# Mutations in a nanobody modelled against the regulator Xre

The nanobody covers a largely helical surface of Xre, an HTH-type transcriptional regulator from Bacillota, where leucine and phenylalanine side chains lie between a basic stretch and two acidic residues. All structures and outcomes described here come from prediction, and none from a binding experiment.

Target: MENNTFGSRLKALRISKRLTQENFANLFYLNKSSISKYEKDKNLPENQLLIKIADFFEVSVDYLLCRTDQPKLLPSNPKPMTCEEFLKSYVFSNEEVDSFSSYFSFPESYKQEVLDFINFKSSSGK

Starting nanobody: QVQLQESGGGLVQPGGSLRLSCAASGTIIGRRDMGWYRQAPGKERELVASIMSSGNTFYAESVEGRFTISRDNVKNTLYLQMNSLKPEDTAMYYCRDLDGPSWGQGTQVTVSS

This is the structural model for those sequences.
């Protein structure tokens, strides 16, 4: 029920990507029984494998080992945050992130059409 | 609605190469965790390659070193370059957003001697 062990967190992450144990195991050159043992807390991966699993799910090793409840990797050193990275923050929905990101990829003529529409709606709302 | 359309399959001799394409609409492939699955007759669908939103790639052992997953954000298209094809690679190939529920119709790859 709770994501409070390595095995339970691993299982939840695997299911969130809609992966069977066999499909997941294949990506790490493992068999299904190895994944089953991990998910039942019978075994832990070796360090290199643990890191690869964390990279696949884009979570911290600390999250997998239950040292934090925050799954997302923290930046190791703050680079200037791109608009795309900001939009992936916890503030916006996935649909909103996809929409804003599309805007930044548009040709300038397309961007101007979007800006004109936004300006129209903003003026009308006042 | 996310729509994924696979293409590029065909008949090829062992040792040959194919490049599969997956054109997407309703989503930005470069921001999703994407994968290529295959399903041989009588078998379950198997994830053979993935490219995560970060750009990290993962491959099943059976295809490692022969298949390369990639993407083109300008064309919003996912690719699978398949080299050194073997008869056991014969399957219907599907692209997928790993977080999404939908499957496309797939593209058939047949490797026959």
């Amino acid at each position: 029920m709770e994501n409070n062990t390595f095995g339970s967190r691993l299982k939840a992450l695997r299911i969130s990507k809609r992966l069977t144990q066999e499909n997941f195991a294949n990506l790490f050159y493992l068999n299904k029984s190895s994944i089953s043992k991990y998910e039942k807390d019978k075994n832990l991966p070796e360090n290199q494998l643990l890191i690869k699993i964390a990279d696949f799910f884009e979570v911290s090793v600390d999250y997998l080992l239950c040292r934090t409840d925050q799954p997302k990797l923290l930046p190791s050193n703050p680079k200037p945050m791109t608009c795309e990275e900001f939009l992936k923050s916890y503030v916006f929905s996935n649909e909103e992130v996809d929409s804003f990101s599309s805007y930044f990829s548009f040709p300038e003529s397309y961007k101007q059409e979007v800006l004109d529409f936004i300006n129209f709606k903003s003026s009308s709302g006042k | 609605q996310v729509q994924l359309q696979e293409s590029g399959g065909g008949l090829v001799q062992p040792g040959g190469s194919l490049r599969l394409s997956c054109a997407a609409s309703g989503t930005i492939i470069g921001r999703r965790d994407m994968g290529w699955y295959r399903q041989a007759p009588g078998k379950e669908r198997e994830l053979v390659a993935s490219i995560m939103s970060s750009g990290n790639t993962f491959y099943a052992e059976s295809v490692e070193g022969r298949f390369t997953i990639s993407r083109d954000n300008v064309k919003n298209t996912l690719y699978l370059q398949m080299n050194s094809l073997k008869p056991e690679d014969t399957a219907m190939y599907y692209c997928r957003d790993l977080d999404g529920p939908s499957w496309g119709q797939g593209t058939q790859v047949t490797v026959s001697s």

Residues are numbered sequentially along each chain, without an antibody numbering scheme. Initially, binder CDR2 faces target L27, F28, D55, F56 and E58, CDR3 meets target K17 and R18, and the framework reaches target N23, L27 and Y29. Each variant is made from, and compared with, the best design so far, called the working design.

## F58M

Binder F58, in CDR2, rests against target L27, F28, D55 and F56. Its replacement by methionine is predicted to be severely damaging. The variant cannot be placed reliably, suggesting that a flexible chain substitutes poorly for a flat ring on this patch.

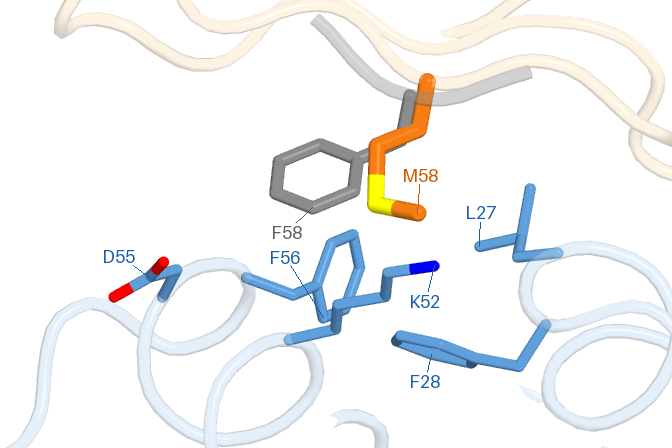
F58M near target L27, F28, D55 and F56, with the old side chain gray, the new one orange and target residues blue. Dashes in these pictures mark polar contacts in a single prediction; a bond that most other predictions lack is treated as absent in the text.

## R32H+L98R+D99E+G100Y

Binder R32 (CDR1) grazes target N94 and D98. In CDR3, L98 skims target S16, K17, R18 and F56, D99 forms a salt bridge with target K17, and both D99 and G100 make backbone hydrogen bonds to target R18. The variant is a far poorer predicted binder. No dependable pose emerges; arginine may be unwelcome beside the basic stretch, but the four effects cannot be separated.

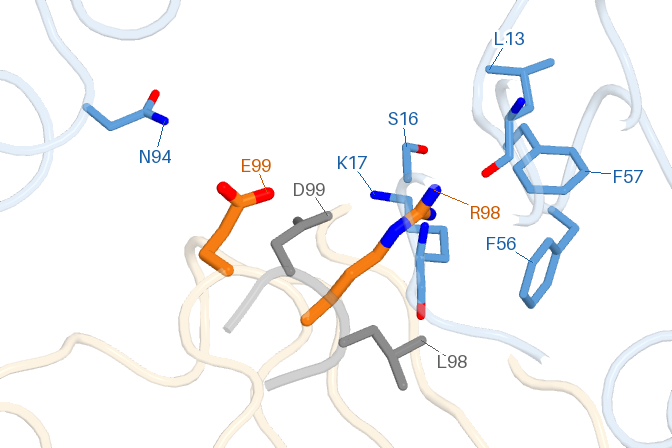
L98R and D99E, overlaid on the earlier design's pose, near target S16, K17 and F56.

## S50M+S53H+N56Y+D99T

In CDR2, S50 brushes target L27 and F56, S53 hydrogen-bonds to target E58, and N56 lies at the edge of target D55. D99 pairs with target K17. Together the mutations are predicted to impair binding greatly. The docking is uncertain, and three larger side chains may crowd CDR2.

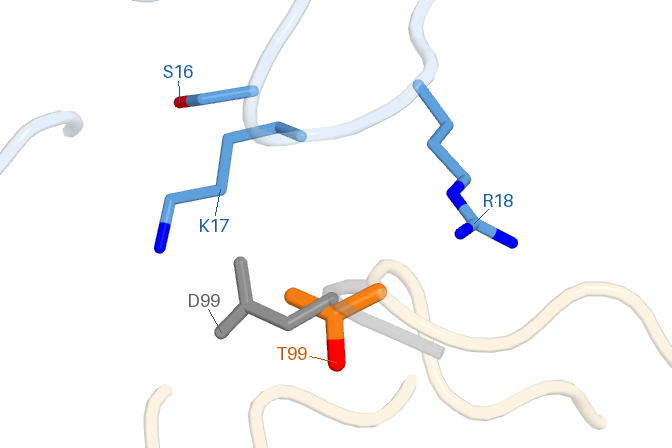
D99T beside target S16, K17 and R18.

## F58I+G100W

These mutations replace the CDR2 ring lying on target L27, F28 and F56 and the CDR3 glycine whose backbone bonds to target R18. The pair is predicted to be strongly deleterious, and yields no trustworthy complex. Losing the ring could suffice, as F58M suggests, although the bulky tryptophan may contribute.

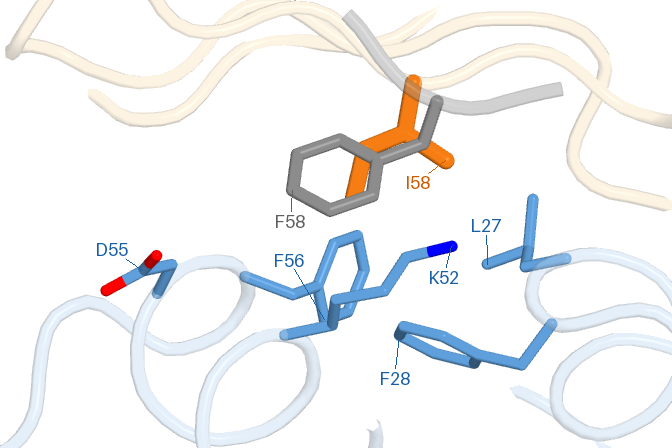
F58I among target L27, F28, D55 and F56.

## N56P

Binder N56 makes only marginal contact with target D55. Proline here underperforms by a wide margin in silico. The binding mode is unresolved, and so faint a contact does not explain the loss; proline may distort the CDR2 backbone.

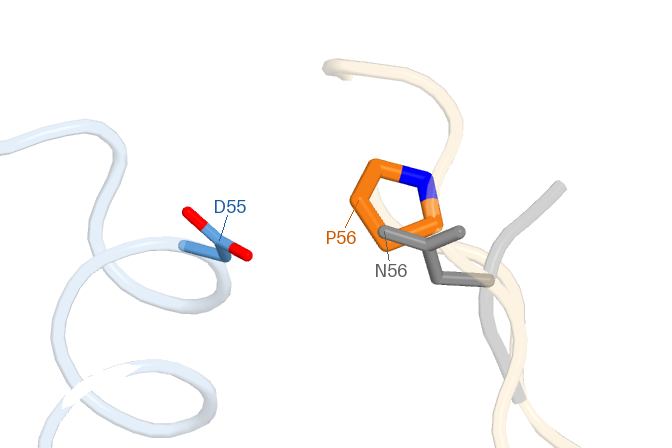
N56P next to target D55.

## F58R

Arginine takes the place of the ring that spans target L27, F28, D55 and F56. This is predicted to impair binding. R58 still lies against target F28 and F56 and hydrogen-bonds to the backbone of target L27, but binder S53 and S54 each lose a hydrogen bond to target E58. The charged side chain probably fits the nonpolar patch less well and shifts the loop.

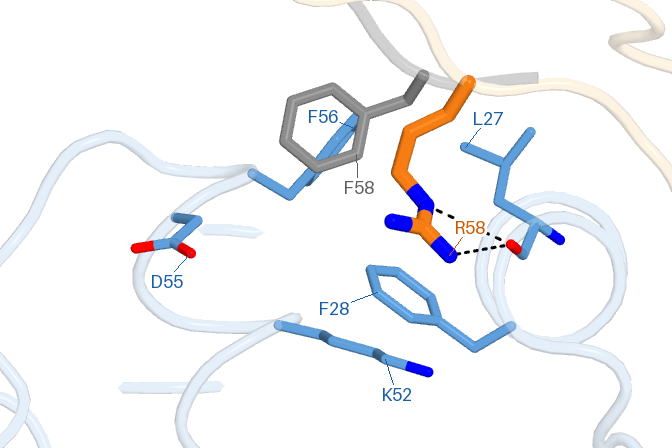
F58R with target L27, F28, D55 and F56.

## L98F

Binder L98 in CDR3 only skims target S16, K17, R18 and F56. Phenylalanine is predicted to be advantageous, and the variant becomes the working design. F98 settles against target K17, L19 and F56, while binder S54 makes closer contact with target E58. The larger ring appears to reach nonpolar surface that leucine leaves uncovered.

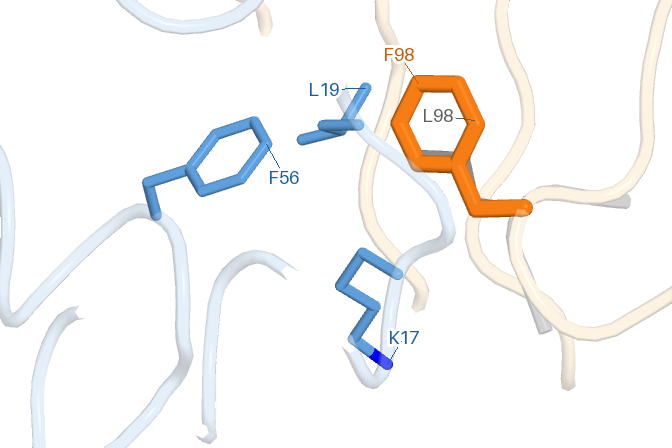
L98F facing target K17, L19 and F56.

## M52D+S53G

In CDR2, M52 leans on target F56 and S53 hydrogen-bonds to target E58. The double mutation is predicted to be highly damaging. No credible pose is found. Plausibly, aspartate puts negative charge on a hydrophobic contact near target E58, while glycine removes a hydroxyl donor.

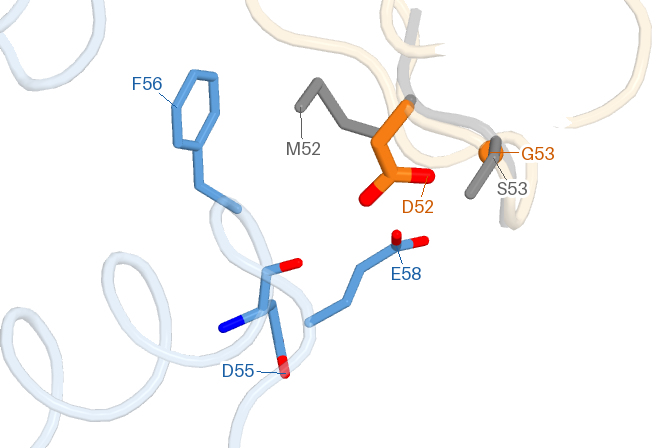
M52D and S53G, overlaid on the earlier design's pose, near target D55, F56 and E58.

## D99G

Binder D99 contributes a salt bridge to target K17 and a backbone hydrogen bond to target R18. Glycine is predicted to be neutral, so the working design is unchanged. The backbone bond survives and the salt bridge seems dispensable, perhaps because exposed ion pairs gain little over hydration.

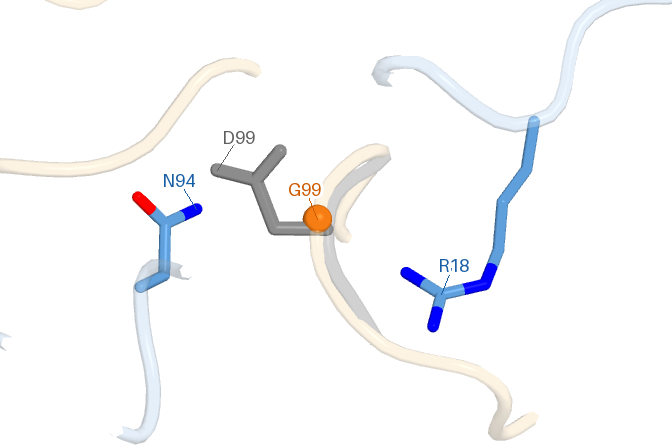
D99G, with the old binder overlaid on the new pose, near target R18 and N94.

## M52L+D99L

Leucines replace the methionine on target F56 and the aspartate paired with target K17. The result is a poorer predicted binder. L52 retains the F56 contact, and L99 lies along target K17 and R18 with its backbone bond intact. However, binder S53 and S54 each lose a hydrogen bond to target E58, hinting at a displaced CDR2 without identifying the responsible mutation.

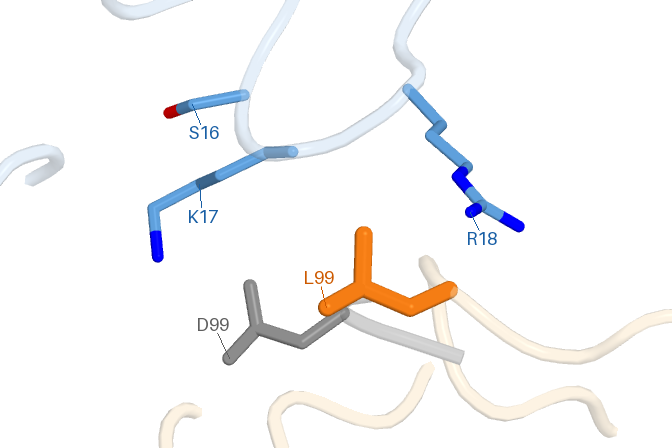
D99L alongside target S16, K17 and R18.

## F58Y+Y59H+D99E+P101F

In CDR2, F58 covers the hydrophobic patch and Y59 grazes target N26, L27 and Y29. In CDR3, D99 pairs with target K17 and P101 brushes target R18. This combination underperforms badly in silico. Y58 keeps contact with target L27, F28 and F56 and bonds to the F56 backbone, but loses target D55. H59 remains peripheral, E99 forms no salt bridge, and F101 rests on target R18. These modest changes do not account for so large a decline.

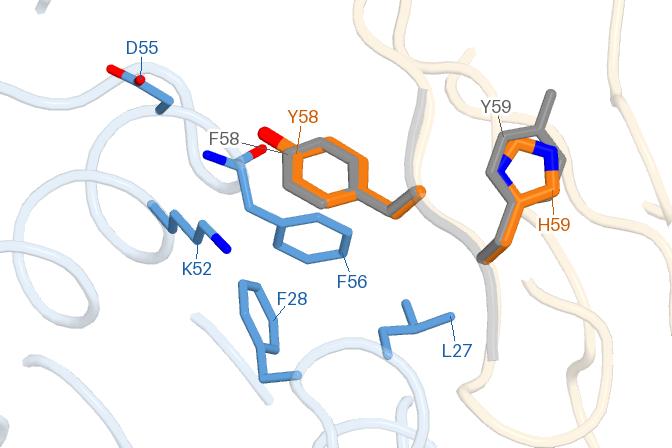
F58Y and Y59H, shown with target L27, F28, D55 and F56.

## S53T+F58Y+F98L+D99N

The mutations alter the serine bonded to target E58, both phenylalanines touching target F56, and the aspartate paired with target K17. The set is predicted to be severely deleterious. Its placement is unreliable; disturbing both aromatic contacts at once is a possible cause.

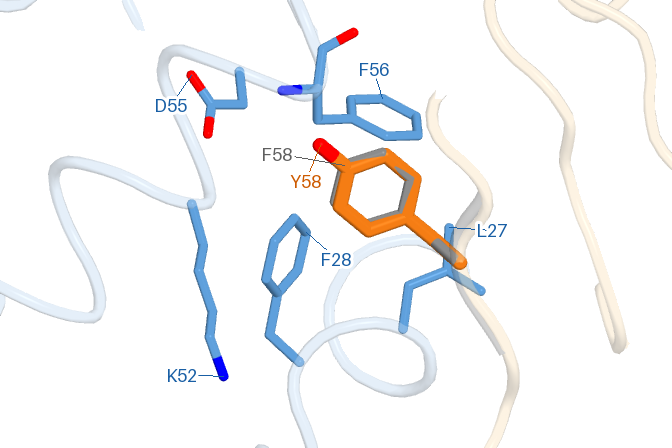
F58Y, overlaid on the earlier design's pose, near target L27, F28 and F56.

## R32N+S54L+T57K+D99G

Binder R32 (CDR1) and T57 (CDR2) have no persistent target contact in the working design. S54 hydrogen-bonds to target E58 through side chain and backbone, and D99 pairs with target K17. The four mutations are predicted to improve binding, and all are carried forward. L54 lies against target E58 and keeps the backbone bond, binder S53 gains a backbone bond to that glutamate, and G99 still bonds to target R18. N32 and K57 make no lasting contact. Better seating of CDR2 may be the reason, though no single mutation can be credited.

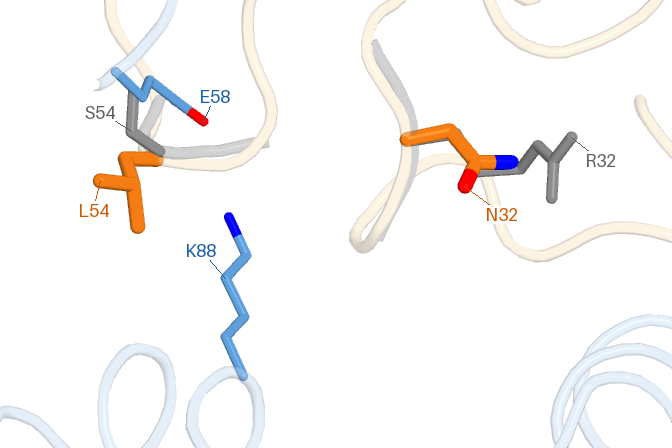
S54L and R32N, with the old binder overlaid on the new pose, near target E58 and K88.

## R31D+G100E

By this stage, binder R31 (CDR1) only brushes target Y90, and G100 (CDR3) only brushes target R18. The acidic pair is predicted to be beneficial and joins the working design. D31 has no stable target contact and E100 stays at the fringe of target R18, so direct contacts do not explain the gain. Added negative charge may complement nearby basic residues of the target.

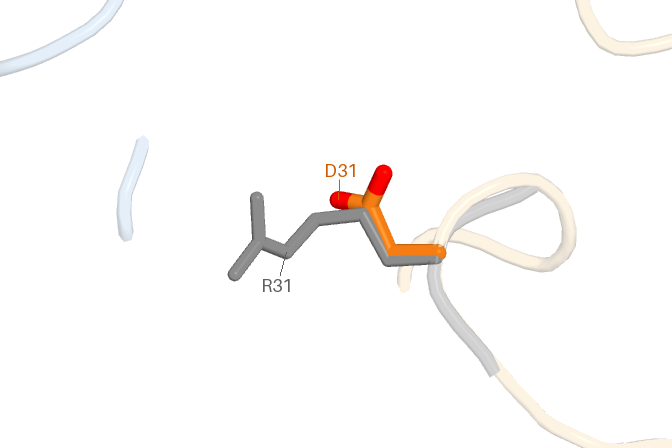
R31D, with the old binder overlaid on the new pose and no target residue close enough to draw.

## N56D

Binder N56 still lies at the margin of target D55. Aspartate gives a much poorer predicted binder, with no well-defined pose. Repulsion from target D55 is plausible, but the similar result with proline suggests that asparagine may also support the loop's shape.

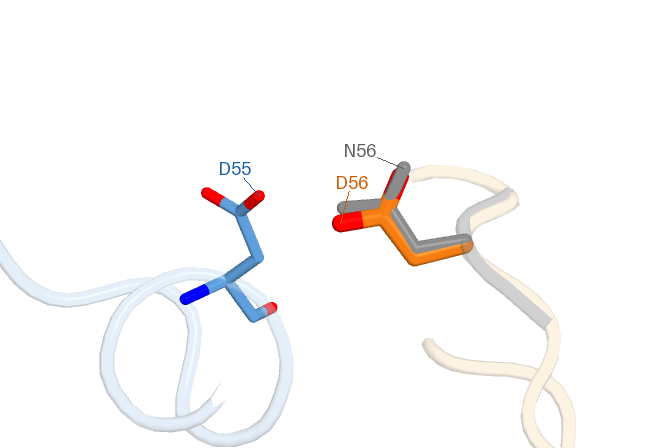
N56D next to target D55.

## M52Y

Binder M52 now contacts both target F56 and E58. Tyrosine is predicted to impair binding sharply. The complex cannot be modelled with confidence, possibly because a broad, rigid ring cannot fit where methionine bends into place.

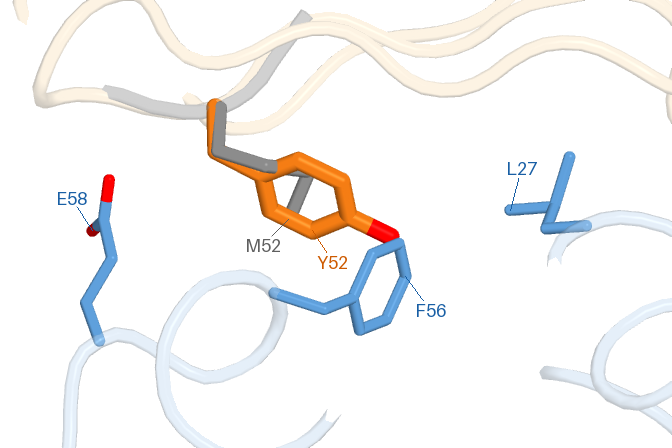
M52Y, overlaid on the earlier design's pose, near target L27, F56 and E58.

## F98L

This mutation restores the original leucine where binder F98 meets target K17, L19 and F56. It is predicted to be deleterious. L98 keeps only the K17 contact, supporting the inference that the ring helps by reaching target L19 and F56.

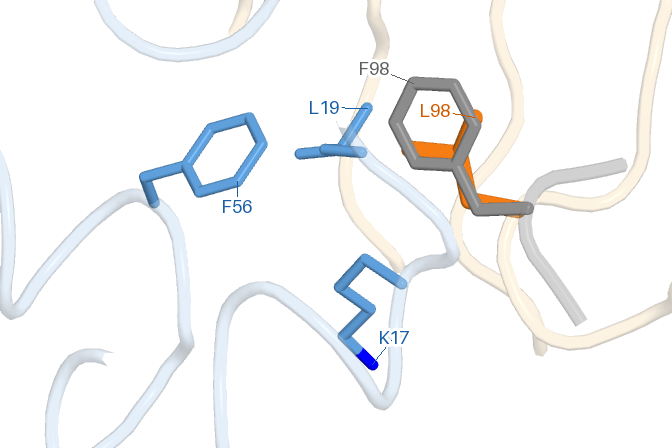
F98L facing target K17, L19 and F56.

## The final design

The best design carries R31D+R32N+S54L+T57K+L98F+D99G+G100E. It far outperforms the starting nanobody in silico, although its interface is modelled with only moderate confidence.

Final nanobody: QVQLQESGGGLVQPGGSLRLSCAASGTIIGDNDMGWYRQAPGKERELVASIMSLGNKFYAESVEGRFTISRDNVKNTLYLQMNSLKPEDTAMYYCRDFGEPSWGQGTQVTVSS

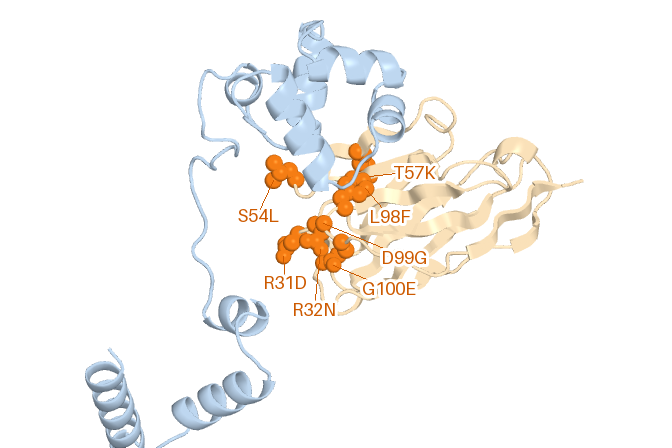
The final complex, with the target pale blue, the binder pale orange and side chains that differ from the start as orange spheres.

## What the predictions favor on Xre

The predictions favor a hydrophobic core around target F56. Binder position 58 prefers phenylalanine over target L27 and F28, position 98 prefers phenylalanine reaching target K17 and L19, and position 52 does best with flexible methionine.

Around this core, the best design holds target E58 through the S53 hydroxyl and the backbone at positions 53 and 54. Position 99 bonds to target R18 through its backbone and needs no acidic side chain. Binder D33 retains a salt bridge to target K17, while framework L47, E61 and E64 contact target N23, L27 and Y29; these four positions are not varied. Acidic residues at 31 and 100 are favored as a pair.

The predictions argue against replacing either phenylalanine, placing tyrosine at 52, or introducing proline or aspartate at 56, despite that position's slight contact. Variants that lose CDR2 hydrogen bonds to target E58 without compensation also fare worse.